Target, an HPr family phosphocarrier protein from Acetobacteraceae: MSQDLFVRELRIVNRLGLHARAAAKLVTTAEGYEAETTVERAGNVVSALSIMGLMMLGAGEGETILVRSHGQQAREALEAVVALISDGFGERD

Starting nanobody (VHH), numbered sequentially along the chain: QVQLQESGGGLVQPGGSLRLSCAASGDVIRIYESGWYRQAPGHQRELVAVKSASGSTTYTESVKGRFTISRDNARKMVYLQMNSLKPEDTAVYYCNAAIRRSGSPPEIFRTYWGQGTQVTVSS

This is the structural model for those sequences.
Amino acid sequence: MSQDLFVRELRIVNRLGLHARAAAKLVTTAEGYEAETTVERAGNVVSALSIMGLMMLGAGEGETILVRSHGQQAREALEAVVALISDGFGERD
Amino acid sequence: QVQLQESGGGLVQPGGSLRLSCAASGDVIRIYESGWYRQAPGHQRELVAVKSASGSTTYTESVKGRFTISRDNARKMVYLQMNSLKPEDTAVYYCNAAIRRSGSPPEIFRTYWGQGTQVTVSS
């Protein structure tokens, strides 16, 4: 069965970027949906379910990332992850 | 050290078929996900089809039912079967893949692009 792919390009807005606590929030958000979500930076692609992969991505403040979701709940998953990232993972800088 | 090379493009009549191939060579341990994009003159590159790590497929609306993406992991090949071709399908088609190379952590996949192959649909 074909499924839609949803994609957003985002800029990291929190001072510490995609560090351990931010990565954990992203994983928790993404795993709540029936969708496959990935994050890409500078040509490196990681699963949004891998805290290790997200941290290794090294996405810091001001850097651009690409978030992709596809699957049964791809739109919902992408919207939730975009909201989290755009809110700076809830972190005050 | 990793190269993607497309083949199978060409000139075809409306209603015809073509099969594009994309060979991944070099330091390739695993293809995580792969896809086909196309770019017509004066247009931005657009998604045509993607096959995810889990094997799920996604197609842009204009090709659903006519195009089929497939992958042969043993041969490190990605294919796009294009049936019922229309003049609107005329474009350069690019293969794209996220690939794990030897020596890379298993969580990290690097994106690669081919150089493109021309598909022209004209009467």

Everything reported here, interface contacts and binding outcomes alike, was computed from predicted structures; nothing was measured in the laboratory.

## Step 1: T58->D

The first swap, T58->D in CDR2 of the starting design, was predicted to be tolerated, with no real change in binding. In this first baseline, T58 lay against Q3, D4 and L5 near the start of the target chain. D58 kept its contact with D4, touched S2, and formed side-chain H-bonds to the backbone of D4 and L5, while its packing on Q3 and L5 was lost. The new polar contacts may have offset the lost packing. The swap was not carried forward, and the starting design remained the baseline.

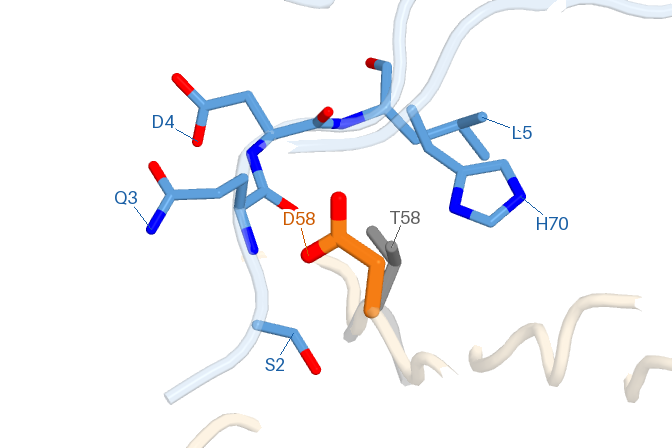
Close-up of T58->D, with the old side chain in gray, the new one in orange, and target residues S2, Q3, D4, L5 and H70 in blue. These views use one predicted model apiece and draw its polar contacts as dashes; the text follows the consensus of the predictions, so the two can differ.

## Step 2: I108->V

I108->V, in CDR3, was expected to give a weaker binder than the baseline. I108 reached two target residues, N44 on a strand and M56 on a helix, and rested against both. With valine, the modelling did not settle on a trustworthy placement, so no new contacts can be set against the old ones. Valine is one carbon smaller than isoleucine, and that lost bulk may have left the gap between N44 and M56 less well filled. The baseline kept I108.

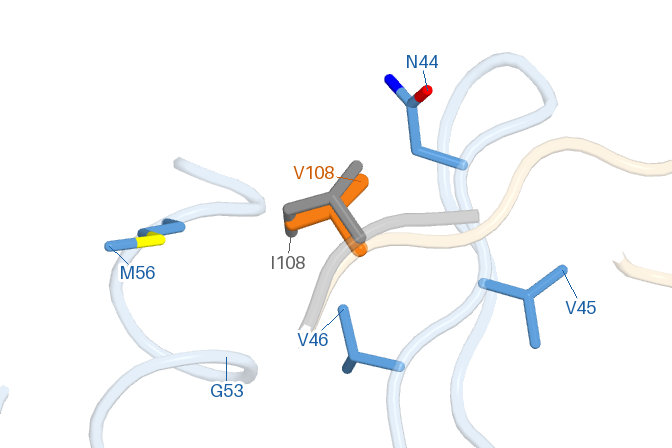
Close-up of I108->V beside target residues N44, V45, V46, G53 and M56.

## Step 3: S54->V

At S54 in CDR2, the swap to valine was predicted to be damaging. S54 held E36, on a target strand, in two ways: through an H-bond from its own backbone and another from its side chain. No reliable position emerged for V54, so the fate of the backbone bond is unknown. The side-chain bond, however, could not survive, because valine has no polar group to form it. Losing that polar partner for a charged residue probably contributed to the weaker prediction. S54 stayed in the baseline.

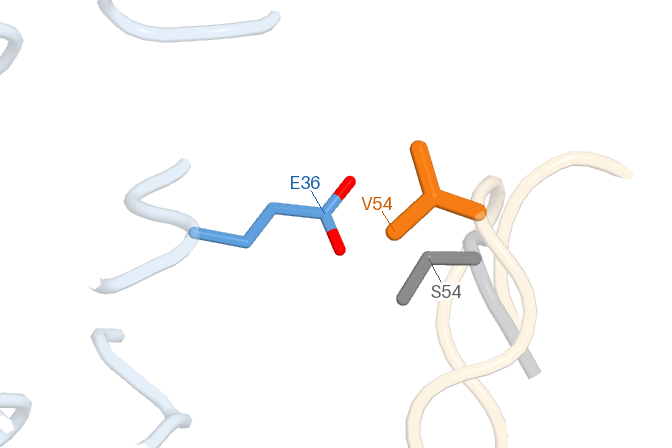
Close-up of S54->V beside target residue E36.

## Step 4: V50->G

V50->G, at the start of CDR2, was expected to be a much stronger binder, and it became the new baseline. V50 had rested against L5 of the target; G50 had only a marginal contact with H70. The gains appeared elsewhere. E33 of the binder now formed an H-bond to T38 and packed on it, and Y37 formed an H-bond to R68, while Y32 lost its packing on T38. Removing the valine side chain may have given neighboring binder residues room to settle against the target strands, although the contacts alone do not prove it.

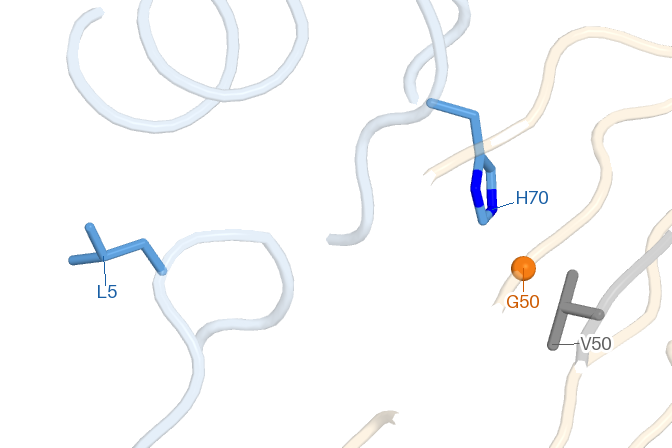
Close-up of V50->G beside target residues L5 and H70.

## Step 5: F109->Y

F109->Y, in CDR3 and tested on the baseline carrying G50, was predicted to be severely damaging. F109 paired backbone to backbone with V45, on a target strand, and also laid its ring against that valine. The model gave no dependable placement for Y109, so its contacts cannot be described. Tyrosine keeps the aromatic ring but adds a hydroxyl group, and that polar group may have been poorly suited to a place beside a greasy valine. F109 was retained.

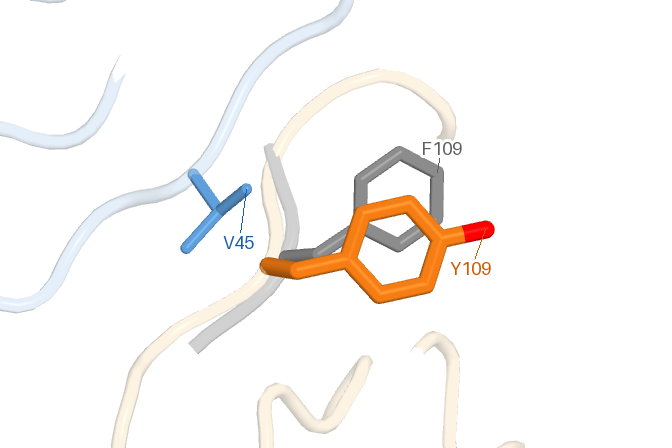
Close-up of F109->Y beside target residue V45.

## Step 6: T111->S

T111->S, near the end of CDR3, was expected to be a stronger binder and joined G50 in the baseline. T111 paired backbone to backbone with G43 and touched both G43 and E40. S111 kept the backbone pairing and the contact with G43 but gave up E40. Elsewhere, E33 of the binder gained packing on H70, and T57 gained a backbone-to-backbone H-bond with G71. Serine is smaller than threonine by one methyl group, which may have eased the fit around G43, but the link to the distant gains is uncertain.

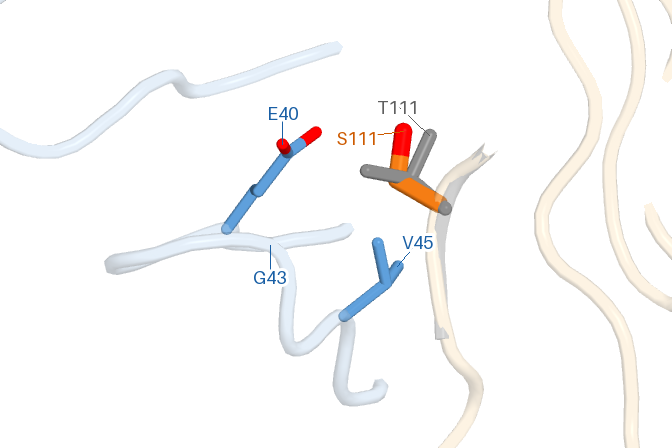
Close-up of T111->S beside target residues E40, G43 and V45.

## Step 7: R100->E

R100->E, in CDR3, was predicted to be advantageous, and it was carried forward alongside G50 and S111. Neither the arginine nor the glutamate had a lasting contact with the target, even though the swap reversed the charge. Other changes were mixed: L47 of the binder gained packing on F6, while S56 lost an H-bond to E36 and T58 lost one to the backbone of G71. These contacts do not explain the improvement.

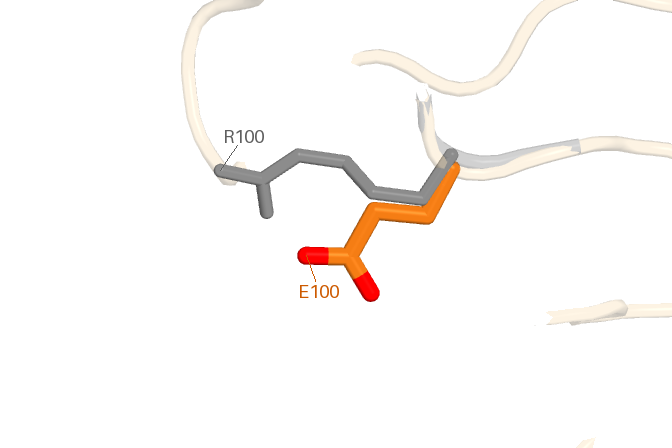
Close-up of R100->E, with no target residue near enough to be drawn.

## Step 8: E33->K

E33->K, in CDR1, was expected to be a far weaker binder than the baseline carrying G50, S111 and E100. E33 formed an H-bond to T38 and packed on T38 and H70. K33 kept the H-bond but lost the packing, and the whole binder shifted on the target. Y37 lost its H-bond to R68, and L47 came away from F6 and V7. In the new position T58 gained an H-bond to D4 and packing on L5, and K64 gained an H-bond to the backbone of S2. Placing a positive charge near the target's R68 was probably unfavorable. E33 remained.

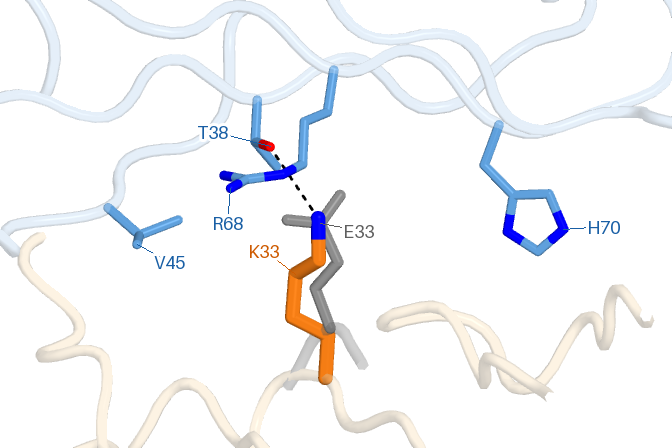
Close-up of E33->K beside target residues T38, V45, R68 and H70.

## Step 9: E33->I

With isoleucine at the same CDR1 position, E33->I was predicted to be damaging. The H-bond to T38 disappeared, as did the packing on H70, leaving I33 with a faint contact to T38. The binder shifted again, and the Y37 bond to R68 and the L47 packing on F6 and V7 were lost. A backbone H-bond from A53 to E36 and packing of T58 on L5 were gained. Isoleucine has bulk but neither charge nor polarity, so it could not replace glutamate's polar contact, a likely part of the loss. The baseline was unchanged.

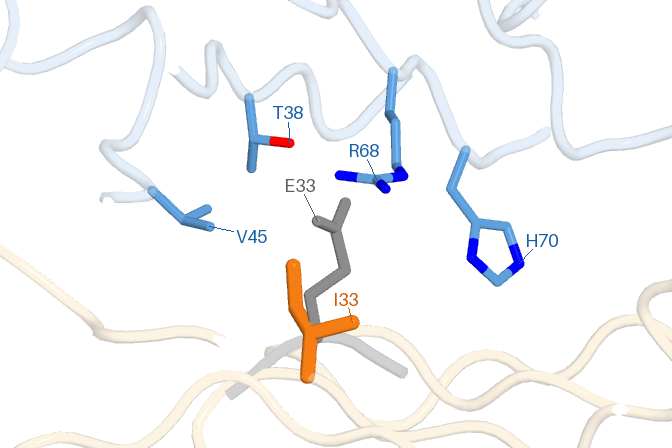
Close-up of E33->I beside target residues T38, V45, R68 and H70.

## Step 10: E107->L

Swapping E107 in CDR3 for leucine was expected to weaken binding. E107 lay across M52, G53 and M56 on a target helix; L107 still met M52 and G53 but no longer M56. P105 also lost its contact with M56, and L47 its contact with F6. In return, E33 formed a salt bridge with R68, and S56 an H-bond to E36. Leucine might seem a natural match for methionines, yet it covered less of this helix, and the reduced contact with M56 may account for some of the loss. E107 was kept.

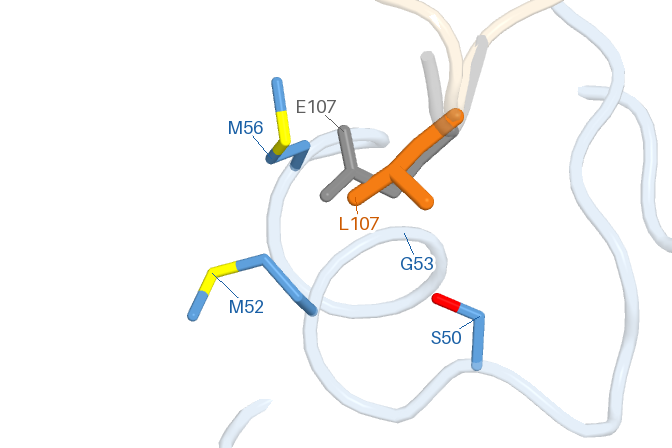
Close-up of E107->L beside target residues S50, M52, G53 and M56.

## Step 11: S56->T

S56->T, in CDR2, was predicted to be tolerated, leaving binding about level with the baseline. S56 made only glancing contact with E36, H70 and G71, and T56 did the same. The one other change was a new H-bond from Q44, in the binder's framework, to the backbone of S2. Threonine keeps serine's hydroxyl and adds a methyl group, a small change at a spot with little contact to disturb. The swap was not adopted.

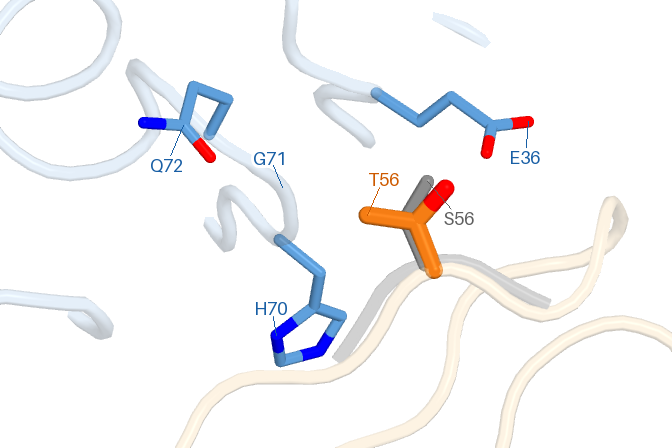
Close-up of S56->T beside target residues E36, H70, G71 and Q72.

## Step 12: T58->A

T58->A returned to the CDR2 position of the first step, now in the changed baseline, and was expected to be a much weaker binder. Here T58 packed on F6 and H70 and formed an H-bond to H70. A58 retained only slight contact with D4 and H70. E33 gained a salt bridge with R68 but lost its packing on H70, and N96 lost its H-bond to R68. Alanine is smaller than threonine and has no hydroxyl, so the loss of both bulk and polarity probably mattered. T58 stayed.

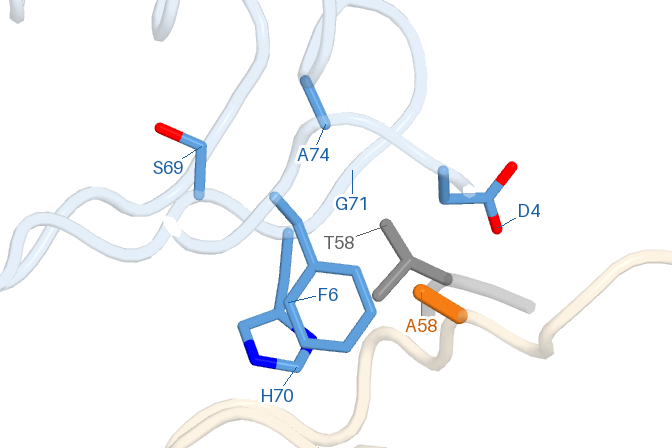
Close-up of T58->A beside target residues D4, F6, S69, H70, G71 and A74.

## Step 13: P105->Y

P105->Y, in CDR3, was predicted to be damaging. Both proline and tyrosine rested on M56, so the direct contact survived. The surroundings did not: E107 lost its packing on M52 and G53, and L47 lost its packing on F6. New bonds included an E33 salt bridge with R68, a backbone H-bond from L47 to D4, and a T58 side-chain H-bond to the backbone of S69. Tyrosine is much larger than proline and may have crowded E107 away from the helix. P105 was retained.

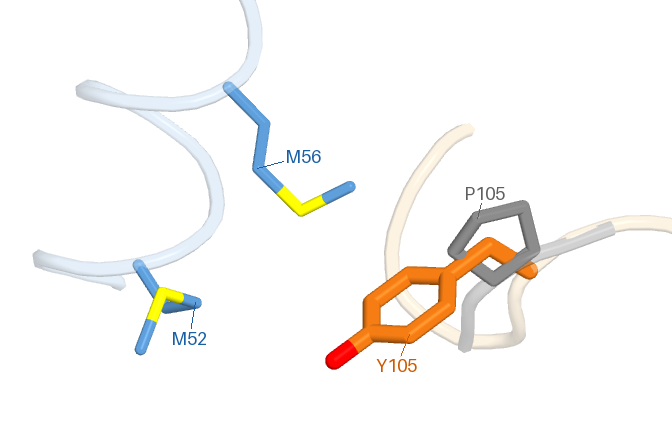
Close-up of P105->Y beside target residues M52 and M56.

## Step 14: F109->L

F109->L, a second swap at this CDR3 position, was expected to be a far weaker binder. L109 preserved both the backbone pairing with V45 and the packing on it. The recorded losses lay elsewhere: E33 left H70, and L47 left F6 and V7. Leucine is greasy but lacks an aromatic ring, so the ring itself may be important here. The unchanged contacts with V45 do not account for so large a drop. The baseline kept F109.

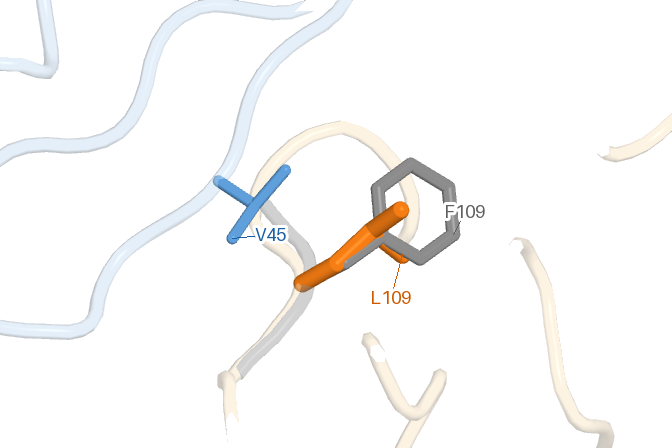
Close-up of F109->L beside target residue V45.

## Step 15: S52->A

For S52->A, in CDR2, binding was predicted to stay about the same. S52 formed an H-bond to E36 and packed on E36 and H70. A52 kept the packing but, without a hydroxyl, lost the H-bond. That bond therefore seems to have contributed little to the predicted strength, perhaps because the remaining contacts were enough. S52 stayed in the baseline.

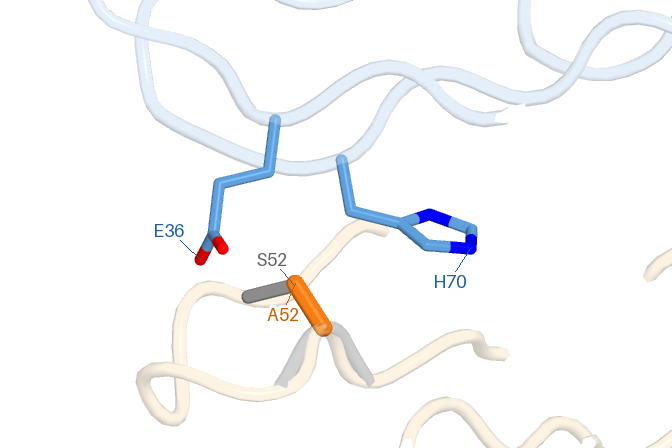
Close-up of S52->A beside target residues E36 and H70.

## Step 16: T58->M

T58->M, again in CDR2, was expected to be a weaker binder. M58 kept the packing on F6 and H70 and added S69, but the H-bond to H70 was gone. E33 gained a salt bridge with R68, while L47 lost its packing on F6 and N96 its H-bond to R68. Methionine supplies bulk without threonine's hydroxyl, which suggests that size alone does not satisfy this site. T58 was kept.

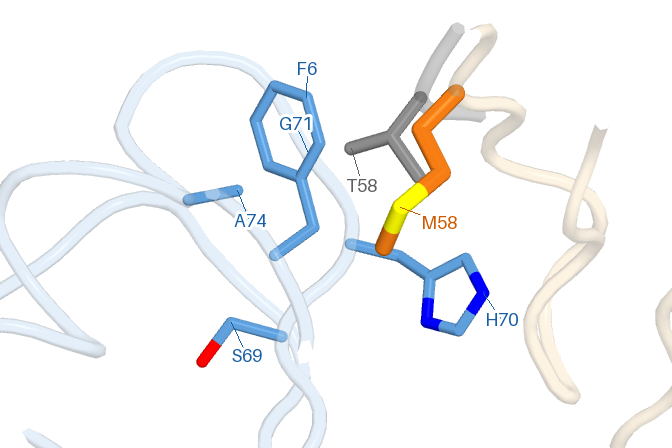
Close-up of T58->M beside target residues F6, S69, H70, G71 and A74.

## Step 17: E33->S

E33->S, in CDR1, was predicted to be severely damaging. S33 had no lasting contact with the target, so the H-bond to T38 and the packing on T38 and H70 all vanished. The binder shifted, Y37 lost its H-bond to R68, and L47 lost F6 and V7; T58 gained packing on L5. Serine is polar but short and uncharged, and it probably could not reach what glutamate had reached. E33 remained in the baseline.

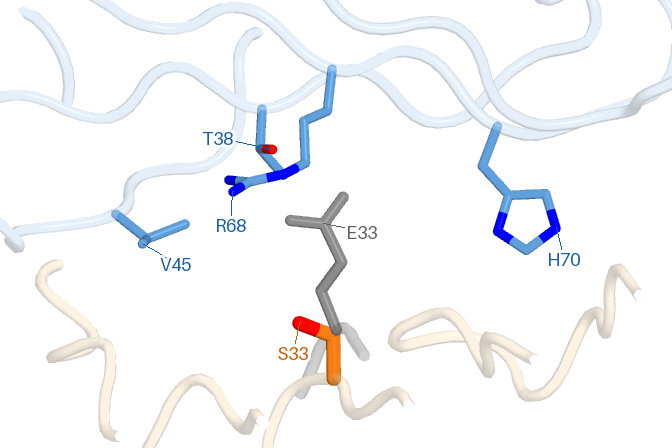
Close-up of E33->S beside target residues T38, V45, R68 and H70.

## Step 18: K51->T

K51->T, in CDR2, was expected to leave binding essentially unchanged. Both the lysine and the threonine only grazed H70, and no other contact changed. Losing a positive charge and a long side chain apparently cost little where the residue was hardly engaged. The swap was not carried forward.

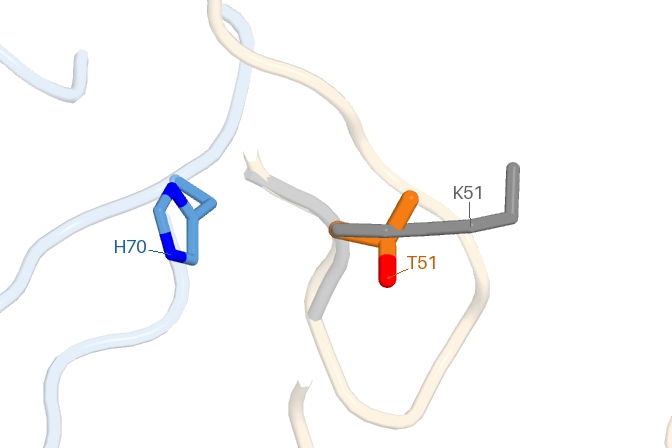
Close-up of K51->T beside target residue H70.

## Step 19: S56->G

S56->G, in CDR2, was predicted to be tolerated, on a par with the baseline. G56 kept faint contacts with H70 and G71 but lost the one with E36, and S52 no longer packed on H70. Removing the small side chain took away little direct contact, in keeping with the similar prediction. S56 was left in place.

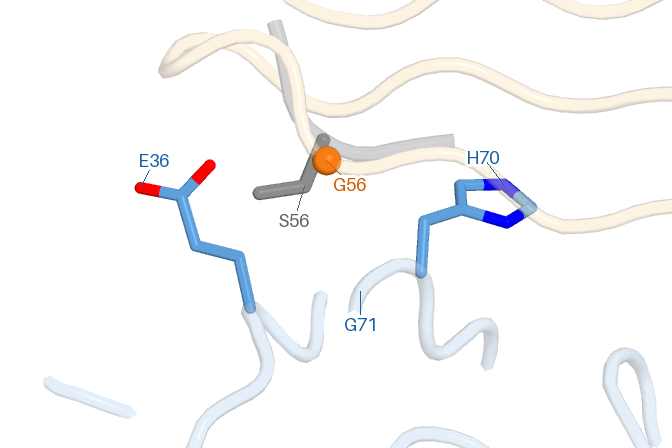
Close-up of S56->G beside target residues E36, H70 and G71.

## The best design and what the target favors

The best design carried three swaps, V50->G, T111->S and R100->E, and was predicted to be a far stronger binder than the start: QVQLQESGGGLVQPGGSLRLSCAASGDVIRIYESGWYRQAPGHQRELVAGKSASGSTTYTESVKGRFTISRDNARKMVYLQMNSLKPEDTAVYYCNAAIERSGSPPEIFRSYWGQGTQVTVSS

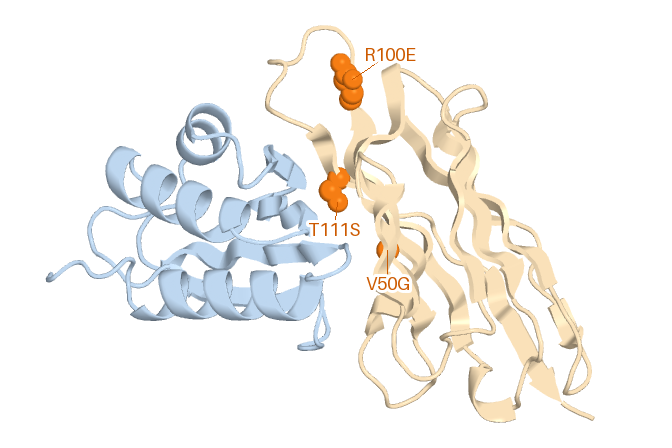
The whole final complex, with the target in pale blue, the binder in pale orange, and the side chains that differ from the start as orange spheres.

The predictions favor a binder that lines CDR3 along the target's G43 to V45 stretch while reaching the helix at M52, G53 and M56. At 109 they favor phenylalanine: tyrosine and leucine were both predicted to be far worse, so neither an aromatic ring nor greasy bulk was enough alone. A small serine suits 111, beside G43. Toward the helix, I108, P105 and E107 are best kept, since a slightly smaller, a much larger and an uncharged replacement, respectively, were each predicted to weaken binding.

On the other side of the interface, position 33 calls for glutamate, with both reach and negative charge, near T38, R68 and H70. Lysine, isoleucine and serine all fell short. S54 should keep its polar side chain for E36. At 58, threonine's combination of modest size and a hydroxyl is favored beside F6 and H70; alanine and methionine were worse, while aspartate was tolerated only in the earlier baseline, where the surroundings differed. Glycine is favored at 50, where a side chain seems to hinder its neighbors.

Positions 51, 52 and 56 tolerated the swaps tried and offer room for change. Glutamate at 100 is favored for reasons the contacts do not reveal. Finally, a new salt bridge between E33 and R68 is no guarantee of improvement: it appeared with E107->L, T58->A, P105->Y and T58->M, all predicted to be weaker. What to avoid, then, is trading the settled contacts around T38, H70, V45 and the helix for a single attractive new one.